Our target is a cystatin domain-containing protein from Trichinellida: MSTVMCGGTSGERKPSDDEVELALKVKSDVESQLNRTFNTFKPTGVRTQVVAGVNYFFKVMVGDNEFVHLRVHRTLQRDVQLHGVQHGKKQEDELTYF

Here is our starting antibody Fv, its heavy (HC) and light (LC) chains each numbered sequentially: VH: EVQLVESGGGLVQPKGSLKLSCAASGFTFSDAWMNWVRQAPGKGLEWVARIYRWKGKLVTYYADSVKDRFTISRDDSQSMLYLQMNNLKTEDTAMYYCVRGSGDYWGQGTSVTVSS VL: DIQMTQSPASLSASVGETVTITCRASGNIGIDLAWFQQKQGKSPQLLVYNAAQLMDGVPSRFSGSGSGTQYSLKINSLQPEDFGSYYCQHNGFRSSTFGGGTKLEIK

Predicted complex (target, then binder):
């Protein structure tokens, strides 16, 4: 596992309803970056990393055992930005700090 | 320096209306989530309403206690936040604060008294 | 709607003591939990955001912890300036809820 511990990270957990909404806010950005439309986009896991704001690392189901991992940054002002996408993931692939 | 200055409070009768304003400066107002929070005399804090812009559209949320009576709005060109309060009740008596985002900046508040 | 249950409602303590204030959320709120301090006659001030992150300038004797539904604010080695009221807040995207508050008084 390649991780950088900064301020307080957490293990993977089920996202809250608000965290699901946060991931959905960047769905169109993910679709644009991957040049793909997702009929399924279900966040099933999340990890957090406290920085000047929060980095969220989501595990998002997009098909049958097909996942994408997202890095989403939330600022103190509640702006939400897609900062990274890893595609071609499976359920057993661990969320990392990428 | 960030500043939030509320105005428009005062004495109003039950079932009356009042519009609060908040002048913002020192940050990019159009990017910010904005809130109204109130505090009745000697009581705790109560969140009232939120507004933010997401991909060109305004999104609003309200506490159940004020839903359908209060309207939050904003004018990004003038950096102003508003709260239109209709059908006021005595329980709406409070200090009303303009609050940015996560609560990192609060105004000084404007006082609203609803009394006959 | 998330309900926030904050306890205790009031607390008396001496300078130098350690105190803990707790909040329970009625459902999973992740890290969307903040703590505020309010001194009499003043606007509230943010102490802790994202459950455990201290605001710049807040003394390290303050610490927040918790996740899911259970959260705490701990104040080690109380100082005279720490007396006042404290509020937790669930601050999600859709709505927000404050706890009922804790008045921290000098014994």
């Amino acid at each position: 596992m390649s991780t950088v511990m900064c301020g307080g990270t957490s293990g993977e957990r089920k996202p809250s309803d608000d965290e699901v909404e946060l991931a959905l806010k960047v769905k169109s950005d993910v679709e644009s970056q991957l040049n793909r439309t997702f009929n399924t986009f279900k966040p099933t896991g999340v990890r957090t990393q406290v920085v000047a704001g929060v980095n969220y690392f989501f595990k998002v189901m997009v098909g049958d055992n097909e996942f994408v991992h997202l890095r989403v940054h939330r600022t103190l002002q509640r702006d939400v930005q897609l900062h990274g996408v890893q595609h071609g993931k499976k359920q057993e692939d661990e969320l990392t700090y990428f | 320096e960030v500043q939030l200055v509320e105005s428009g409070g005062g004495l109003v009768q039950p079932k009356g209306s009042l519009k609060l304003s908040c002048a913002a400066s020192g940050f990019t107002f159009s990017d910010a989530w904005m809130n109204w929070v109130r505090q009745a005399p000697g009581k705790g804090l109560e969140w009232v309403a939120r507004i933010y812009r997401w991909k060109g559209k305004l999104v609003t949320y309200y506490a159940d206690s004020v839903k359908d009576r209060f309207t939050i709005s904003r004018d990004d060109s003038q950096s102003m936040l508003y709260l239109q309060m209709n059908n006021l009740k005595t329980e709406d008596t409070a200090m009303y604060y303009c609050v940015r985002g996560s609560g990192d900046y609060w105004g000084q508040g404007t006082s609203v008294t609803v009394s006959s | 709607d998330i309900q926030m249950t904050q306890s205790p409602a009031s607390l008396s303590a001496s300078v130098g003591e350690t105190v803990t204030i707790t909040c329970r959320a009625s459902g999973n709120i992740g890290i969307d939990l903040a703590w505020f301090q309010q001194k009499q006659g003043k606007s509230p001030q943010l102490l802790v955001y994202n459950a455990a992150q201290l605001m710049d300038g807040v003394p390290s004797r303050f610490s927040g912890s918790g996740s899911g539904t259970q959260y705490s604010l701990k104040i080690n080695s109380l100082q005279p300036e720490d007396f006042g009221s404290y509020y937790c807040q669930h601050n999600g995207f859709r709505s927000s809820t404050f706890g009922g508050g804790t008045k921290l008084e000098i014994k």

Every structure and every effect on binding here is a computed prediction, not a measurement.

Round one combines HC G101D, LC D32N and LC F93E. HC G101 has no stable contact. LC D32 forms a salt bridge with target R74 but sits near the like-charged D18, and LC F93 rests against target L22, K25 and V80. All told, the variant is predicted to bind far more weakly. It finds no reliable placement on the target, so we have no new contacts to explain the loss.

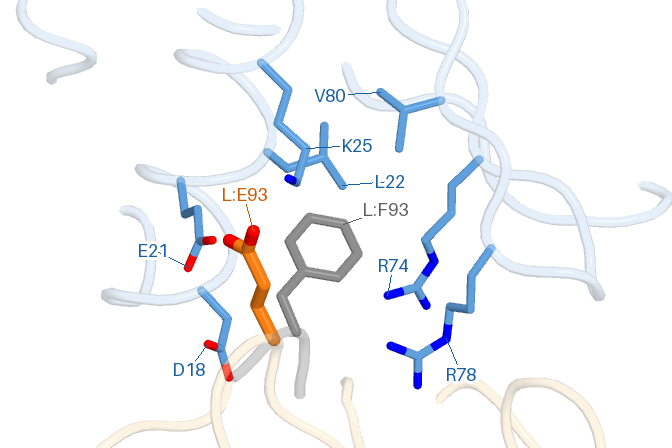
LC F93E laid onto the earlier pose near target L22, K25 and V80, with the old side chain gray, the new one orange and target residues blue. The close-ups each come from a single predicted structure, whose polar contacts are dashed; the text goes by what most predictions agree on, which may be fewer bonds.

Round two takes the same LC D32N and F93E and adds HC S102P, replacing a serine that hydrogen-bonds to the backbone of target L76. Once these mutations are made, the modelled interaction is strengthened, and we keep all three. HC P102 lies against target L76 and Q77, and HC R100 and D104 gain hydrogen bonds to that glutamine. LC N32 bonds to target D18, while LC E93 touches target E21 and pairs with K25. Relieving repulsion and matching the lysine's charge plausibly help, though we cannot divide the credit.

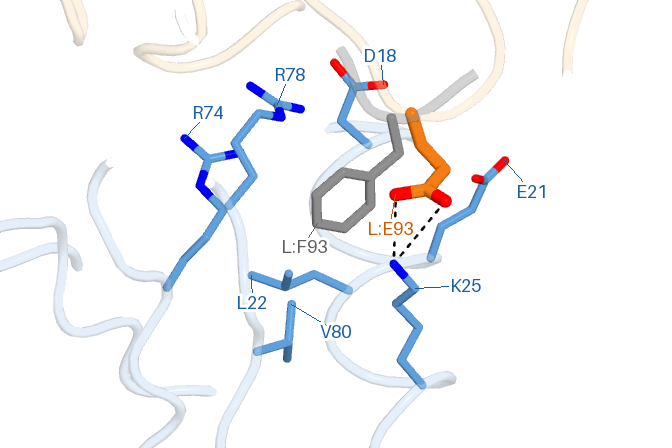
LC F93E among target E21, L22, K25 and V80.

Round three tries HC W54Y, LC Y49V and LC E93D. The tryptophan touches target K25 and V80, the tyrosine covers target L76, and the glutamate holds our new salt bridge. Compared with the best design so far, this set is predicted to reduce affinity sharply. No dependable pose emerges. All three side chains shrink, so they may fall short of their partners.

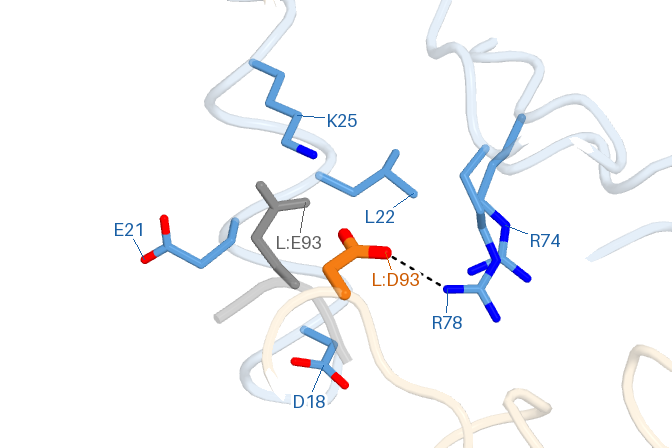
LC E93D near target E21 and K25.

Round four brings HC Y52W, HC D104L and LC G92I. HC Y52 hydrogen-bonds to target K25, HC D104 to target Q77, and LC G92 grazes target D18 and R78. This variant is a far weaker binder in the prediction, with no settled pose. Crowding or lost hydrogen bonds could be responsible.

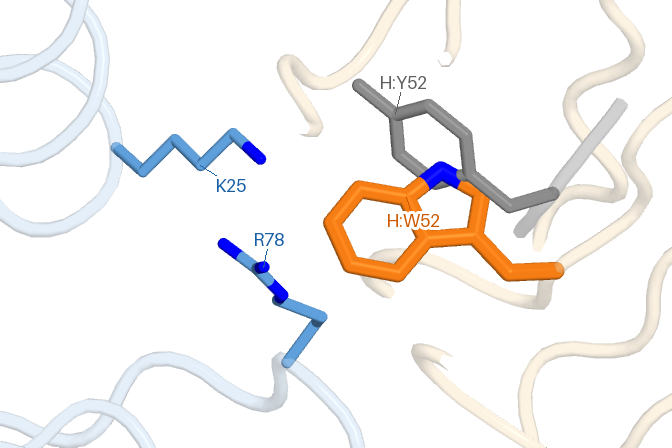
HC Y52W with target K25 and R78.

In round five we have HC W33D, LC G30M and LC N32H. The tryptophan leans on target R78, the glycine skims target R13, S16 and E19, and the asparagine bonds to target D18. Under these mutations, computed binding is much worse. The placement is too uncertain to tell us which one does the damage.

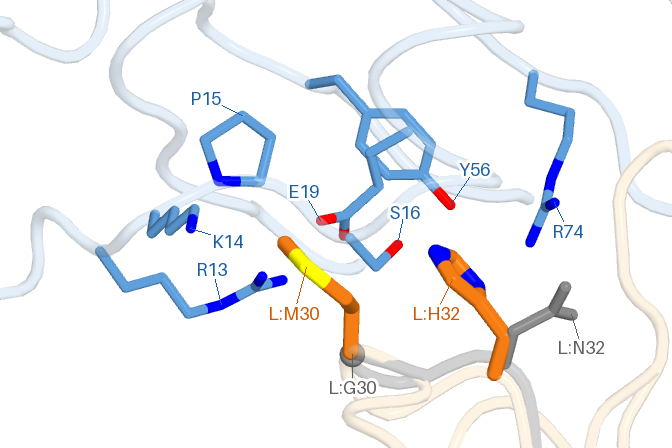
LC N32H and G30M laid onto the earlier pose near target R13, S16, E19 and R74.

Round six makes HC W33Y, P102S and D104I, changing residues that contact the target stretch from L76 to R78. All told, the variant is expected to bind about the same, and we don't keep it. HC Y33 still lies against target R78, HC S102 bonds to the backbone of target L76, and HC I104 touches target L76 and Q77. Elsewhere, target R74 gains a salt bridge with LC E93 but loses its bond to LC N50. Such gains and losses may cancel.

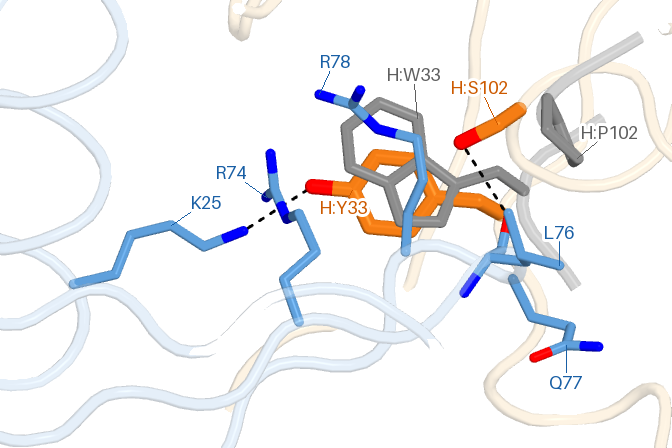
HC W33Y and P102S beside target L76, Q77 and R78.

Round seven is a single mutation, LC N28F. This asparagine hydrogen-bonds to the backbone of target K14 and touches S16. Once it is replaced, the predicted interaction is severely undermined, leaving no trustworthy pose. A phenyl ring cannot make that hydrogen bond and may be too bulky beside this target loop.

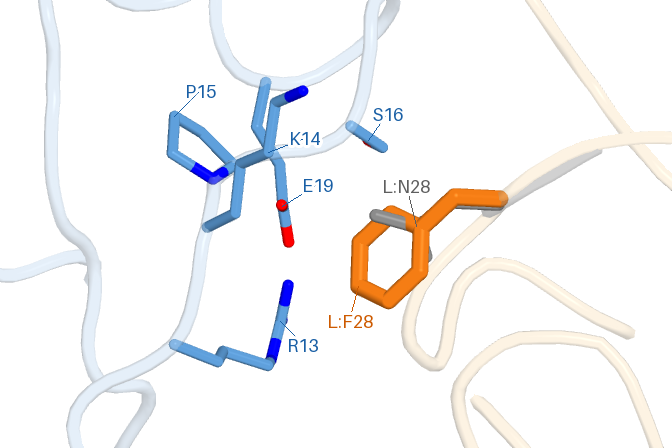
LC N28F laid onto the earlier pose near target K14, P15 and S16.

Round eight is LC S96A, at a CDR-L3 position with no lasting target contact. Compared with the best design so far, it is predicted to enhance affinity, so we carry it forward. The alanine makes no steady contact either, so contacts don't explain the gain. An effect on the loop's shape is one possibility.

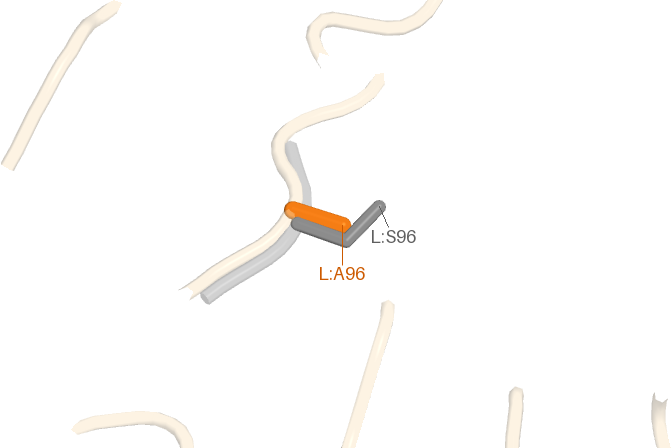
LC S96A, with no target residue close enough to draw.

Round nine combines HC D104S, LC G30E and LC N50E. The aspartate bonds to target Q77, the glycine brushes target R13, S16 and E19, and the asparagine bonds to target R74. The variant is modelled as a much weaker binder, without a clear pose. Added negative charge near target D18 and E19 might be unwelcome, but no mutation is isolated here.

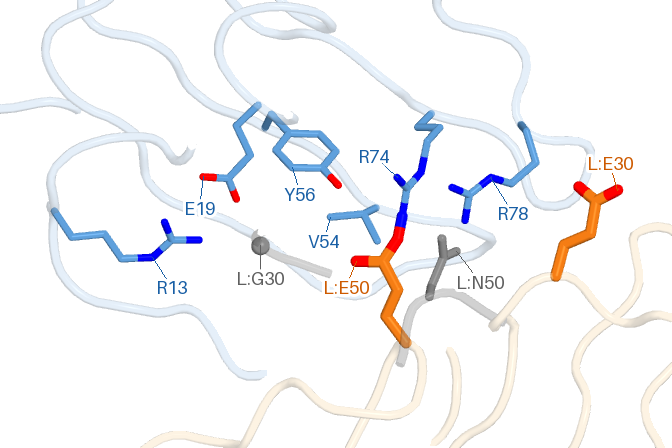
LC N50E and G30E near target R13, E19, V54 and R74.

Round ten takes LC N32H alone. In the best design so far, that asparagine bonds to both target D18 and R74. Under this mutation, predicted binding is far worse, and the pose becomes uncertain. A compact amide can donate a hydrogen bond to the acid and accept one from the arginine, and histidine's ring probably cannot match that geometry.

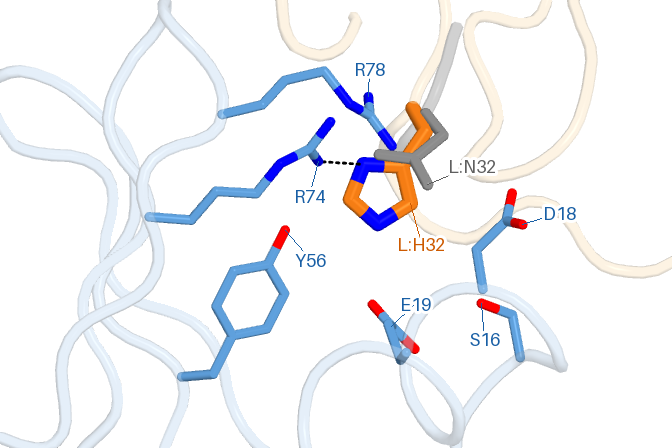
LC N32H with target D18, Y56 and R74.

Round eleven tries HC D31R, HC P102V and LC Q53L. The aspartate has no regular partner, the proline meets target L76 and Q77, and the glutamine rests on target V50. All told, the variant is predicted to bind far more weakly. Yet HC R31 gains a salt bridge with target D79, HC V102 touches target L76 and R78, and LC L53 stays on target V50. HC R100 and D104 lose their bonds to target Q77, perhaps because the loop shifts without proline. A new salt bridge evidently guarantees nothing.

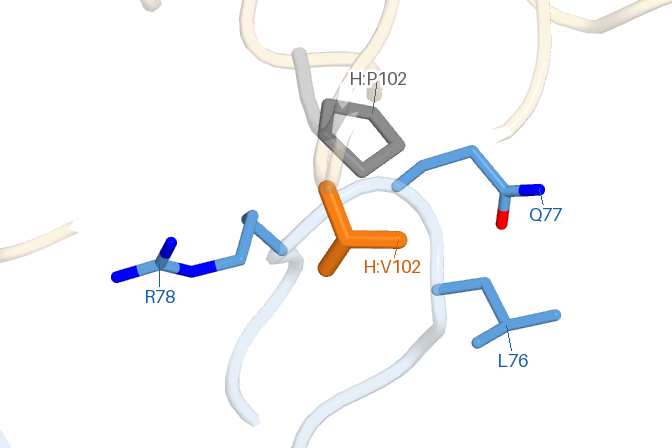
HC P102V beside target L76, Q77 and R78.

Round twelve isolates HC G101D, where the glycine has no consistent contact. Once it is made, the computed interaction is roughly preserved, and the best design so far stands. The aspartate forms a salt bridge with target R78, which also gains a hydrogen bond from LC N91. That may be offset by HC W54, K55 and R100 losing contacts with target V80, D29 and Q77, respectively.

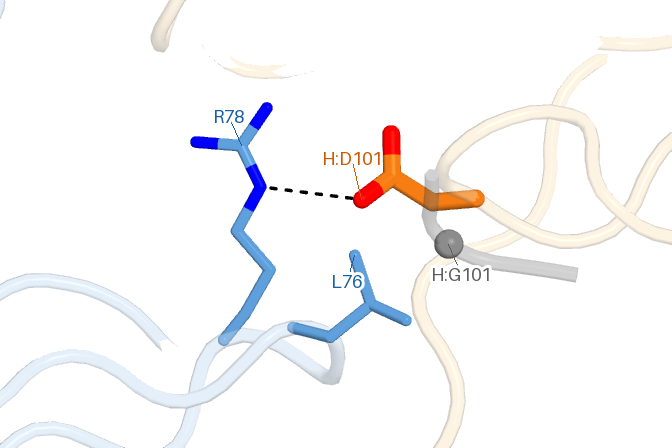
HC G101D near target L76 and R78.

Round thirteen brings HC W33F, LC G30L and LC N91Y. The tryptophan and the asparagine's backbone both engage target R78, while the glycine lightly touches the target around S16. Compared with the best design so far, these mutations are predicted to reduce affinity greatly. With no convincing pose, we can only suspect that the larger LC side chains lack room.

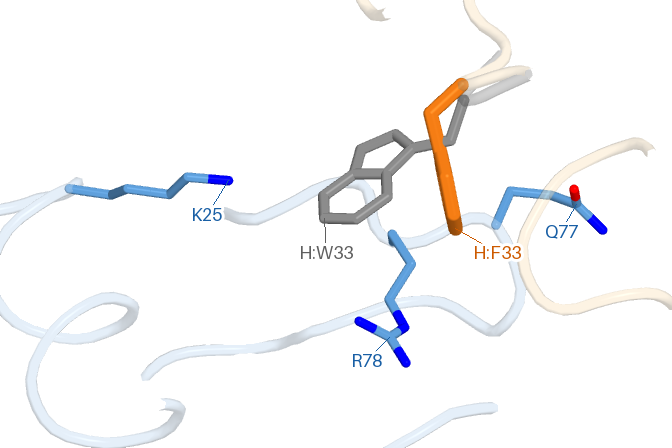
HC W33F laid onto the earlier pose near target K25, Q77 and R78.

Round fourteen joins HC G101D to LC I31V and Q53M. The glycine has no steady partner, the isoleucine touches target V54, and the glutamine touches target V50. This variant is a weaker binder in the prediction. The salt bridge to target R78 appears again, LC V31 meets target V50 and V54, and LC M53 lies on target V50. Since HC G101D alone is neutral, suspicion falls on the LC pair.

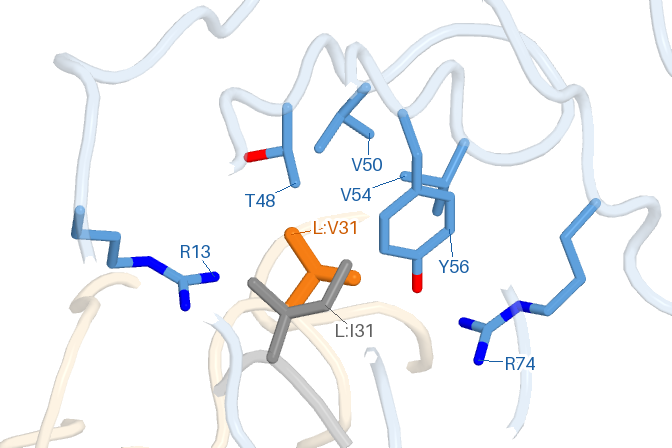
LC I31V near target T48, V50 and V54.

Round fifteen is LC Q53M by itself, again replacing the glutamine on target V50. Under this mutation, modelled binding is worse. Methionine touches the same valine, so the contacts offer no explanation, though the position may prefer a polar tip. This mutation could account for the previous round's loss.

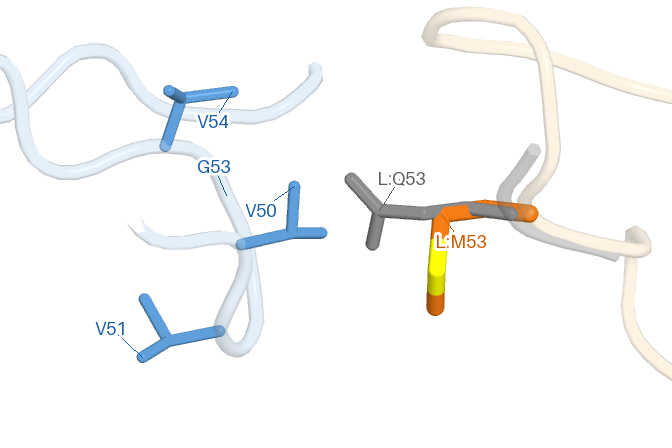
LC Q53M beside target V50, V51 and V54.

Round sixteen combines HC G101D, LC A52I and LC Q53R. Of the old residues, only the glutamine has a steady contact, with target V50. All told, the variant is predicted to bind more strongly, and we keep all three. LC I52 now covers target V50, LC R53 bonds to the backbone of target V51, and LC Y49 gains a bond to the backbone of target A52. HC D101 pairs with target R78, while HC Y52, W54 and K55 each lose a contact. The LC pair may help by supplying both nonpolar packing and a hydrogen-bond donor, but neither mutation is tested alone.

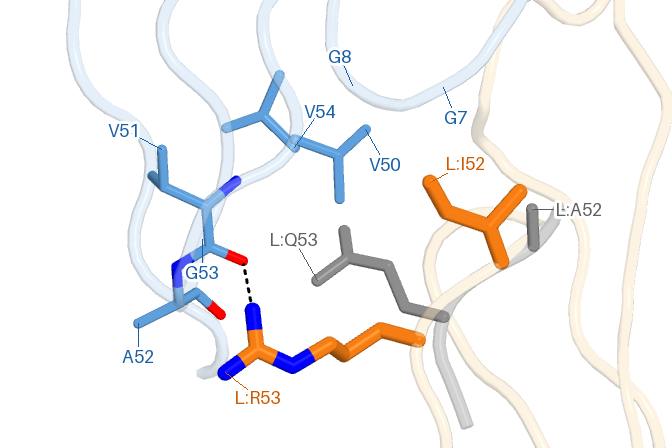
LC Q53R and A52I beside target V50, V51 and A52.

That gives us the best design overall, predicted to bind far better than the start, with a confidently modelled interface. It carries HC G101D and S102P, plus LC D32N, A52I, Q53R, F93E and S96A: VH: EVQLVESGGGLVQPKGSLKLSCAASGFTFSDAWMNWVRQAPGKGLEWVARIYRWKGKLVTYYADSVKDRFTISRDDSQSMLYLQMNNLKTEDTAMYYCVRDPGDYWGQGTSVTVSS VL: DIQMTQSPASLSASVGETVTITCRASGNIGINLAWFQQKQGKSPQLLVYNAIRLMDGVPSRFSGSGSGTQYSLKINSLQPEDFGSYYCQHNGERSATFGGGTKLEIK

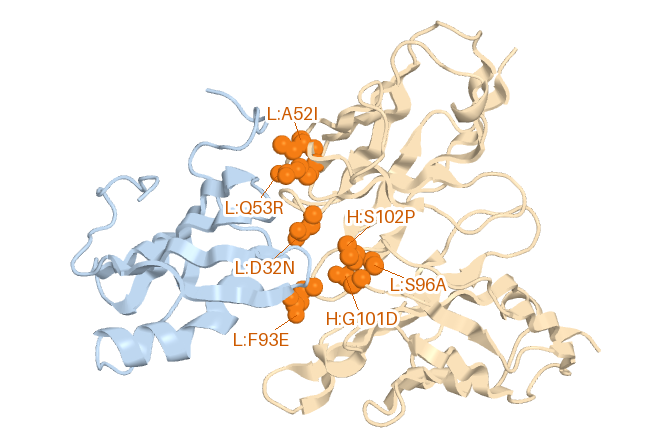
The whole final complex, with the target pale blue, the binder pale orange and side chains that differ from the start as orange spheres.

So what does this target want? The predictions favor compact amides at LC N32 and N50, facing the target's D18 and R74 pair, and at LC N28, against the backbone of target K14. They favor complementary charges along the target helix, with LC E93 at target K25 and LC R94 at target E21. Around target V50 to V54, they favor nonpolar LC I31 and I52, with LC R53 and Y49 bonding to backbone. Aromatic HC W33 and acidic HC D101 meet target R78, though that acid brings no gain alone. HC P102 covers target L76, and alanine is preferred to serine at LC 96.

The predictions argue against phenylalanine at LC 28, histidine at LC 32 and methionine at LC 53. Enlarging LC G30 or G92 also looks risky, though we see those mutations only in combination with others.